Biochemist: How can an antibody cover a site where greasy aromatic side chains lie among charged groups and exposed backbone? The target is a reverse transcriptase domain-containing protein from Tetrapoda.

Target: MLHMPSLDITTSTESPNEAASTGRRKAREFNFEKWNARITDLRKQVEELFEIKYAQAIKAKGPVSVPYPLFQSHVEDLYVEGLPEGIPFRRPSTYGIPRLERILLAKERIRFVIKK

Starting antibody Fv: VH: QVQLQESGPGLVKPSETLSLTCTVSGGSIDLITYSWGWIRQPPGKGLEWIGSIFHGGYTLYNPSLKSRVTISVDTSKNQFSLKMNSMTAADTAVYYCARSPNYYFDDGPDNEDEEQPYWGQGTLVTVSS VL: QSALTQPPSVSGAPGQRVAISCTGSSANIGPGNNVHWYQQLPRTAPKLLIYGSDLRASGVPDRFSGSQSGTSASLVITGLQPEDEADYFCQSDLNGGAEAVFGTGTKVTVL

Structure prediction before any mutation:
């Protein structure tokens, strides 16, 4: 099971309806800045992983951008092996945190297959 | 296949409160996997996100509307709702409910259809004196 | 929150290629975001064409394609057909999918 990022789930007990008549009130907020930093970092890591693995499969000298639409439309000839069970191959920006973490844990098994 | 259907009054008087409900069928309302939101479109104009409800019961609202919007969920009816206070003619629009993926807490296998945004058909709300 | 910028209109003859740009800032289009594209016919709800920046929704012809680079995204329609005449909107998702930022919309005219 993937670990949840550090999030205090119990913070949902506070009511926004208690705003003071003349002043600001503090509420427990979902920390979007922390979570956005986490998801952005993971998405970059998986994108780089895929670029490296794709470059290896086409025998390129360095990382090469993955042509995701070709992998969507040419599945018999272009596919990826070693992804965790149930994870479809797609652009990493379409993955959420749990999938990104599972992919990184499986990075050594990931291979791009290109048939001609 | 999930379906979303807006319901509520088509006519609201100025200064009164709009109350809309979105009924979800073909799937359960699920705050962990999804964010559930409201979007509107004034006639002949673009789309404006109003707000969403998601994991933990947290809500997030468009800052320009936050002072007069409340979104809530009733899991026993598989519904979520919009209340918008102090309606004016500028609030005349088609109102849509929508389901979007929650990328923070989605764990486990998903199919592609569950990761796509889904929209209701929309309901026109007219604010008329 | 700023809207994403799209050209107000583009046009093409049947069979031609048109492209629609969607320009944002690093705050709303980048590696941490994805971009969706919608087709909207008159007096109808938006219909999803592209999700995740470059994945076609079910039933969408392969003449529709999406891409994302830097702070911009693009929808390309090849083999333009009369039924493609519609409004097209981009949308980025923010805050883990809890927030949507929409583009200004582009009217496609088929000549």
């Amino acid at each position: 099971m993937l670990h949840m990022p550090s999030l205090d789930i119990t913070t949902s007990t506070e009511s926004p309806n208690e705003a003071a008549s003349t002043g600001r009130r503090k509420a427990r907020e979902f920390n979007f800045e922390k979570w956005n930093a986490r998801i952005t970092d993971l998405r970059k890591q998986v994108e780089e992983l895929f670029e490296i693995k794709y470059a290896q499969a086409i025998k390129a000298k360095g990382p090469v951008s993955v042509p995701y639409p070709l992998f969507q439309s040419h599945v018999e000839d272009l596919y990826v092996e070693g992804l965790p069970e149930g994870i479809p191959f797609r652009r990493p920006s379409t993955y959420g945190i749990p999938r990104l973490e599972r992919i990184l844990l499986a990075k050594e098994r990931i291979r791009f297959v290109i048939k001609k | 296949q999930v379906q979303l259907q807006e319901s509520g009054p088509g006519l609201v008087k100025p200064s009164e409160t709009l109350s809309l409900t979105c009924t979800v069928s073909g799937g359960s309302i699920d705050l962990i996997t999804y964010s559930w939101g409201w979007i509107r479109q004034p006639p002949g104009k673009g789309l404006e996100w109003i707000g969403s409800i998601f994991h933990g019961g947290y809500t997030l609202y468009n800052p320009s509307l936050k002072s007069r919007v409340t979104i809530s969920v009733d899991t026993s009816k598989n519904q979520f709702s919009l209340k918008m206070n102090s309606m004016t003619a500028a609030d005349t629009a088609v109102y849509y409910c929508a389901r979007s993926p929650n990328y923070y807490f989605d764990d486990g296998p998903d199919n592609e259809d569950e990761e796509q945004p889904y929209w209701g058909q929309g309901t026109l709300v007219t604010v008329s004196s | 929150q700023s809207a994403l910028t799209q050209p107000p209109s583009v046009s093409g003859a049947p069979g031609q290629r048109v492209a629609i740009s969607c320009t944002g800032s690093s705050a709303n289009i980048g590696p941490g975001n994805n971009v969706h594209w919608y087709q909207q016919l008159p007096r109808t709800a938006p219909k999803l064409l592209i999700y995740g920046s470059d994945l076609r929704a079910s039933g969408v012809p392969d003449r529709f394609s999406g891409s994302q680079s830097g702070t911009s995204a693009s929808l390309v329609i090849t083999g333009l057909q009369p039924e493609d005449e519609a409004d097209y909107f981009c949308q980025s998702d923010l805050n883990g999918g809890a927030e949507a930022v929409f583009g200004t919309g582009t009217k496609v005219t088929v000549l």

Structural biologist: Every structure and binding effect here is predicted by computation, and none is measured. Numbering is sequential along each chain; antibody residues are marked heavy or light, and the rest are the target's. Initially, heavy-chain aromatics gather around Phe30, Phe32 and Trp35, while the light chain reaches Arg43, Arg91 and Ser93.

Biochemist: What happens with heavy Tyr104Phe and light Pro31Arg?

Structural biologist: This variant is superior by the score and becomes the parent for further mutations. In CDR-H3, heavy 104 loses its hydroxyl and its hydrogen bond to Asn36, but keeps all three aromatic partners and adds Ile9. In CDR-L1, light 31 trades Lys44 packing for Asn36 contact and a Glu33 salt bridge. The pose shifts, and either mutation could be responsible.

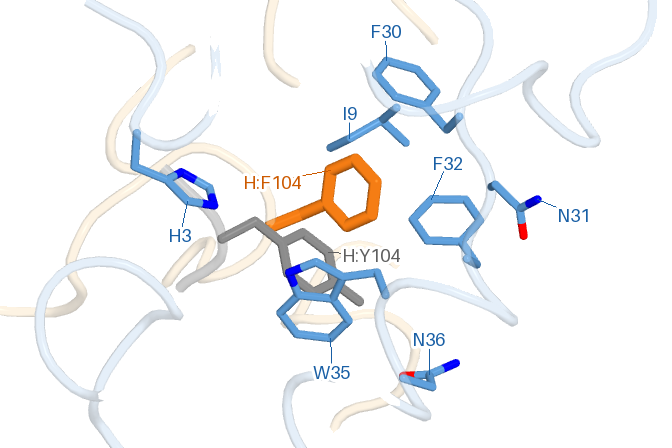
Heavy Tyr104Phe near Phe30, Phe32, Trp35 and Asn36, with the old side chain gray, the new orange and target residues blue. The close-ups each come from a single predicted structure, whose polar contacts are dashed; a bond that most other predictions lack is treated as absent in the text.

Biochemist: And heavy Asp110Glu with light Gly32Ile?

Structural biologist: By the score it is superior, so both carry forward. Where glycine only grazes the target, light Ile32 rests against Thr40 and Arg43. Heavy 110 loses its Arg99 salt bridge and finds no lasting replacement. The added packing may outweigh that loss.

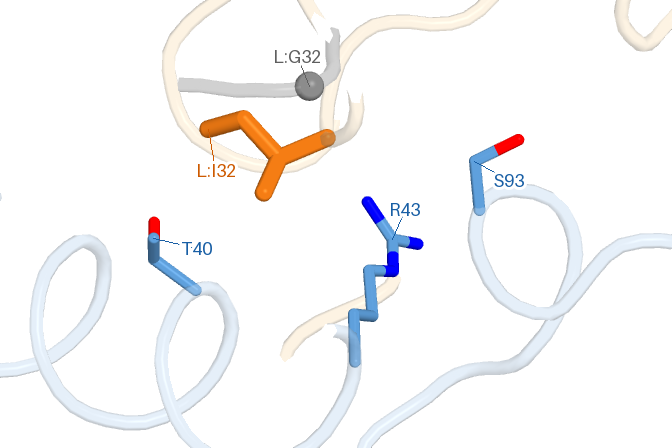
Light Gly32Ile with Thr40, Arg43 and Ser93.

Biochemist: How about heavy Asp106Leu and light Asn33Tyr?

Structural biologist: The pair is superior by the score, giving a new parent. Direct contacts hardly explain it: before and after, heavy 106 merely brushes the Gly96 region, and light 33 skims Ser93. As the antibody shifts, heavy Tyr103 gains packing against Thr94 and Tyr95, so the benefit may be indirect.

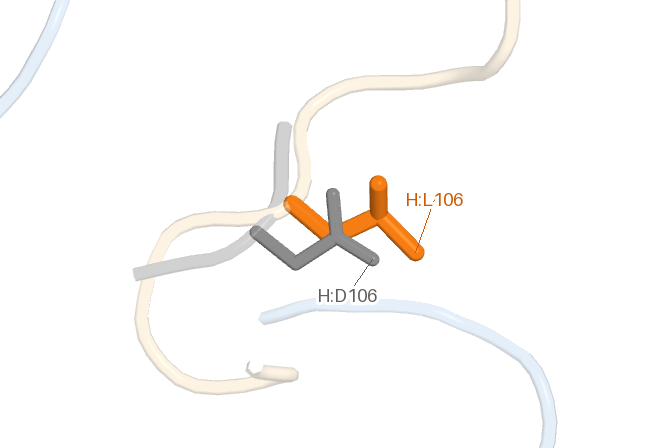
Heavy Asp106Leu, with no target residue near enough to draw.

Biochemist: What about heavy Asp107Tyr with light Gly52Leu?

Structural biologist: That is inferior by the score, and the parent stays. Heavy 107 keeps Pro98 and reaches Pro5, but forfeits its salt bridge to Arg102. In CDR-L2, light Leu52 turns faint contacts into Thr94 packing and a backbone hydrogen bond to Arg91. However, heavy Tyr103 loses its packing along Thr94 to Gly96, perhaps crowded out by the leucine.

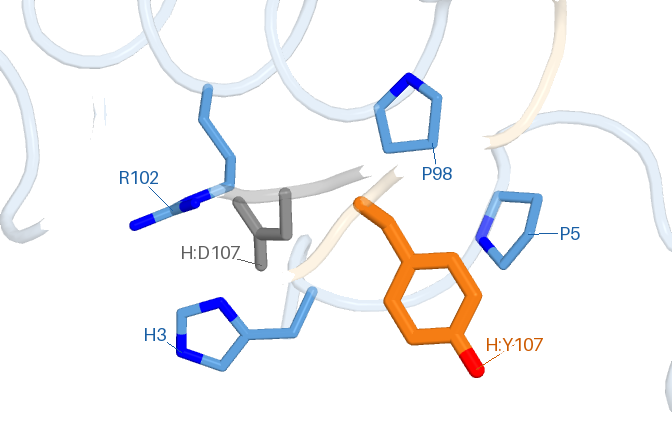
Heavy Asp107Tyr with Pro5, Pro98 and Arg102.

Biochemist: Suppose we take heavy Tyr103Asn and heavy Asp107His?

Structural biologist: The result is far inferior by the score, so neither stays. The parent's heavy Tyr103 lies along Thr94, Tyr95 and Gly96 and pairs its backbone with Ile97; the smaller asparagine makes only glancing contacts. Heavy His107 retains Pro98 without the Arg102 salt bridge. Both losses plausibly matter.

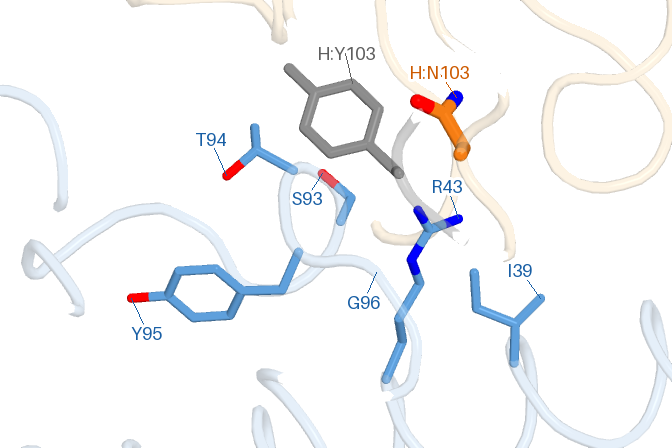
Heavy Tyr103Asn with Thr94, Tyr95 and Gly96.

Biochemist: And heavy Leu106Arg with light Gly96Asp?

Structural biologist: This variant is far inferior by the score and is dropped. Both positions remain at the fringe, heavy 106 near Pro98 and light 96 near Asn36, leaving so large a decline poorly explained. Charges near an interface can be costly without partners, and the shifted pose loses hydrogen bonds to Arg43 and Arg91.

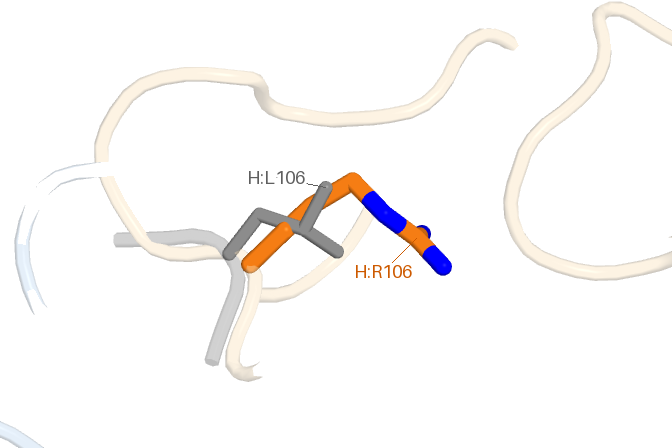
Heavy Leu106Arg, with no target residue within drawing range.

Biochemist: In CDR-H2, what do heavy Gly57Leu and heavy Tyr58Leu do?

Structural biologist: By the score they are far inferior, and the parent stands. Heavy 57 goes from no stable contact to grazing Ser12. Heavy 58 keeps Phe30 but exchanges Phe32 for Ile9. The aromatic ring may fit better, or the loop may need glycine's flexibility.

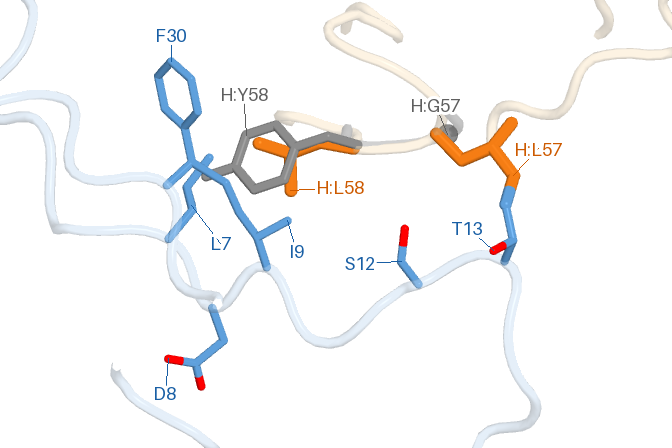
Heavy Gly57Leu and Tyr58Leu near Ile9, Ser12 and Phe30, with the parent overlaid on the new pose.

Biochemist: What of heavy Ile32Arg and heavy Gly56Phe?

Structural biologist: Superior by the score, this variant becomes the parent. Heavy 56, previously without a steady partner, now lays a ring against Lys26, Ala27 and Phe30. In CDR-H1, heavy 32 gives up a faint touch on Met4. Extended packing around Phe30 seems the likelier cause, though the mutations are not separated.

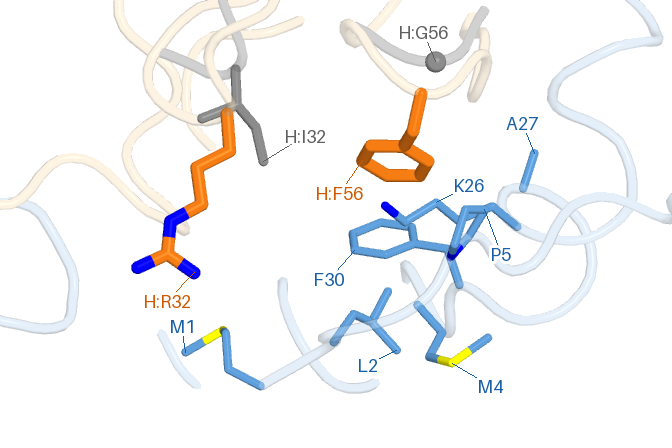
Heavy Gly56Phe and Ile32Arg with Met4, Lys26, Ala27 and Phe30.

Biochemist: How do heavy Gly57Val and light Arg31Tyr fare?

Structural biologist: They are inferior by the score and are not kept. In this parent, light Arg31 forms a salt bridge with Glu51; tyrosine instead packs against Lys44 and hydrogen-bonds to Glu47. Heavy 57 swaps a slight Ala27 contact for Ile9 and Thr13, while heavy Phe56 loses its packing. The new contacts apparently fail to compensate.

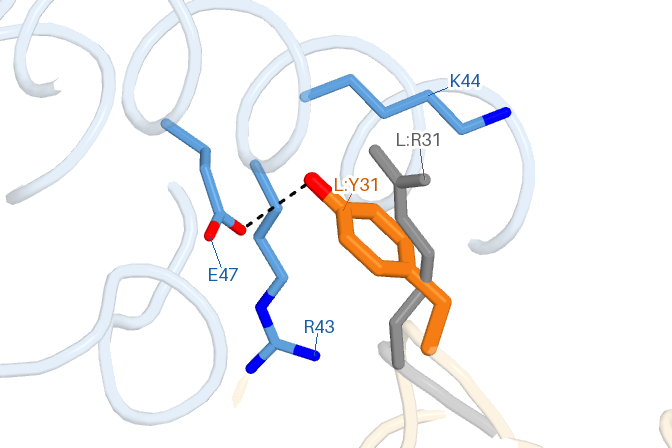
Light Arg31Tyr near Arg43, Lys44 and Glu47, with the parent overlaid on the new pose.

Biochemist: And heavy Arg32Phe with light Gly52Leu?

Structural biologist: The combination is inferior by the score, leaving the parent unchanged. Heavy 32 gains Met4 and Leu7, and light Leu52 again engages Arg91 and Thr94. Once more heavy Tyr103 loses Thr94 and Tyr95, strengthening the suspicion that leucine competes with it for space.

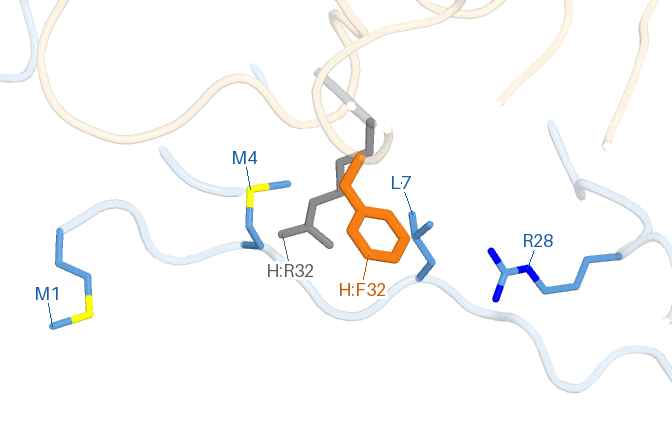
Heavy Arg32Phe with Met4 and Leu7.

Biochemist: What comes of heavy Tyr103Leu and light Asn34Leu?

Structural biologist: A variant far inferior by the score, which is set aside. Heavy Leu103 preserves Gly96 contact and the Ile97 backbone bond, but no longer covers Thr94 and Tyr95. Light Leu34 packs against Ser93 and Thr94, yet cannot make asparagine's hydrogen bonds to Ser93. Hydrophobic bulk alone seems insufficient here.

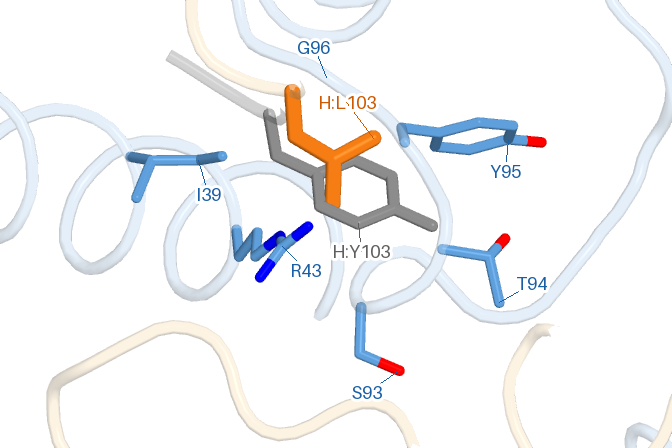
Heavy Tyr103Leu with Ser93, Thr94, Tyr95 and Gly96.

Biochemist: What about the reversal, heavy Phe104Tyr, alongside light Tyr33Glu?

Structural biologist: By the score it is far inferior, and the parent remains. Heavy Tyr104 regains the Asn36 hydrogen bond, and light 33 goes from skimming Ser93 to a salt bridge with Arg43. Meanwhile heavy Phe56 loses Lys26 and Ala27, and heavy Tyr103 loses Tyr95. The polar gains may not repay lost packing and the cost of shedding water.

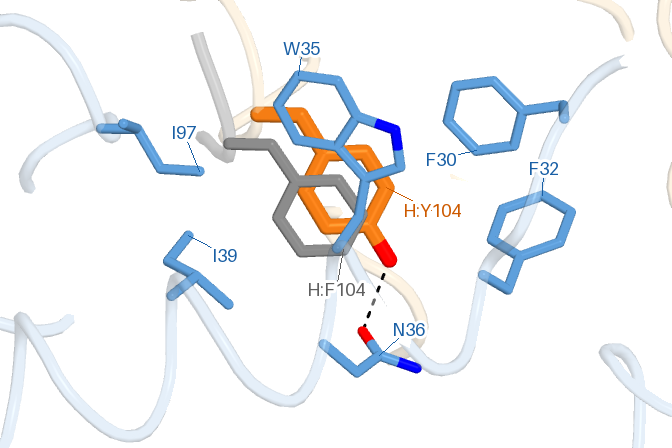
Heavy Phe104Tyr with Phe30, Phe32, Trp35 and Asn36.

Biochemist: And heavy Phe104Leu with light Asn95His?

Structural biologist: That pair is inferior by the score and is discarded. Heavy Leu104 holds Phe32, Trp35 and Ile39 but loses Phe30 and Asn36. In CDR-L3, light His95 preserves asparagine's Phe32 packing and Asn36 hydrogen bond, so I suspect the leucine underfills the aromatic patch.

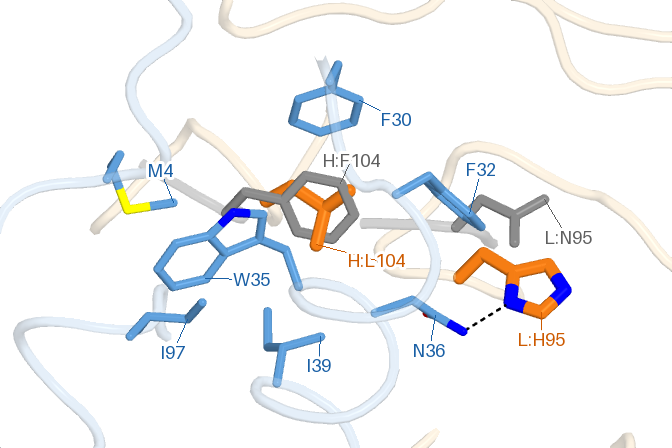
Heavy Phe104Leu and light Asn95His with Phe30, Phe32, Trp35, Asn36 and Ile39.

Biochemist: How about heavy Tyr58Ile and heavy Phe105Ile?

Structural biologist: Together they are inferior by the score, so neither carries forward. Heavy Ile58 still contacts Phe30 and Phe32. Heavy Ile105, however, loses Phe30 and only brushes Trp35, and heavy Phe56 loses its packing too. Branched side chains may support this cluster less well than rings.

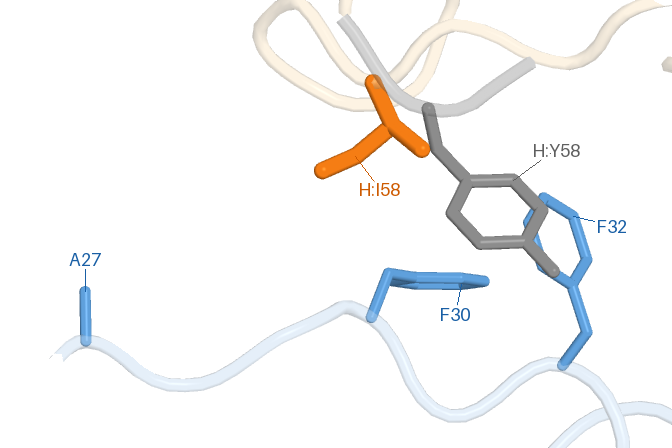
Heavy Tyr58Ile with Ala27, Phe30 and Phe32.

Biochemist: Which design is best overall?

Structural biologist: The current parent, which is far superior to the start by the score. It carries heavy Ile32Arg, Gly56Phe, Tyr104Phe, Asp106Leu and Asp110Glu, plus light Pro31Arg, Gly32Ile and Asn33Tyr.

Final design: VH: QVQLQESGPGLVKPSETLSLTCTVSGGSIDLRTYSWGWIRQPPGKGLEWIGSIFHFGYTLYNPSLKSRVTISVDTSKNQFSLKMNSMTAADTAVYYCARSPNYFFLDGPENEDEEQPYWGQGTLVTVSS VL: QSALTQPPSVSGAPGQRVAISCTGSSANIGRIYNVHWYQQLPRTAPKLLIYGSDLRASGVPDRFSGSQSGTSASLVITGLQPEDEADYFCQSDLNGGAEAVFGTGTKVTVL

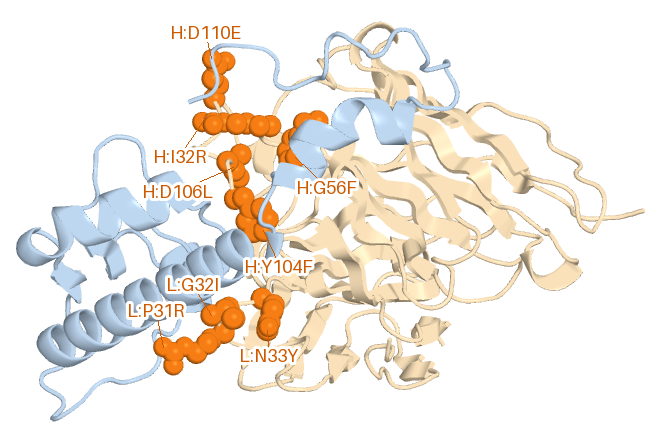
The final complex, with the target pale blue, the antibody pale orange and side chains that differ from the start as orange spheres.

Biochemist: So what does this target want?

Structural biologist: The mutations come in pairs, so individual preferences are inferences. The predictions favor aromatic rings around Phe30, Phe32 and Trp35, supplied by heavy Phe56, Tyr58, Phe104 and Phe105, with heavy Tyr103 along Thr94 to Gly96. They also favor hydrophobic light Ile32 against Thr40 and Arg43, and hydrogen-bonding light Asn34 at Ser93.

Around that core, the favored design matches charges: heavy Asp107 with Arg102, heavy Glu115 with Arg90 and Arg99, light Arg31 with Glu51, and light Asp54 with Arg91. For predicted binding, avoid shrinking the core aromatics, enlarging heavy Gly57 or light Gly52, breaking the Arg102 salt bridge, or adding unpartnered charges at heavy 106 and light 96.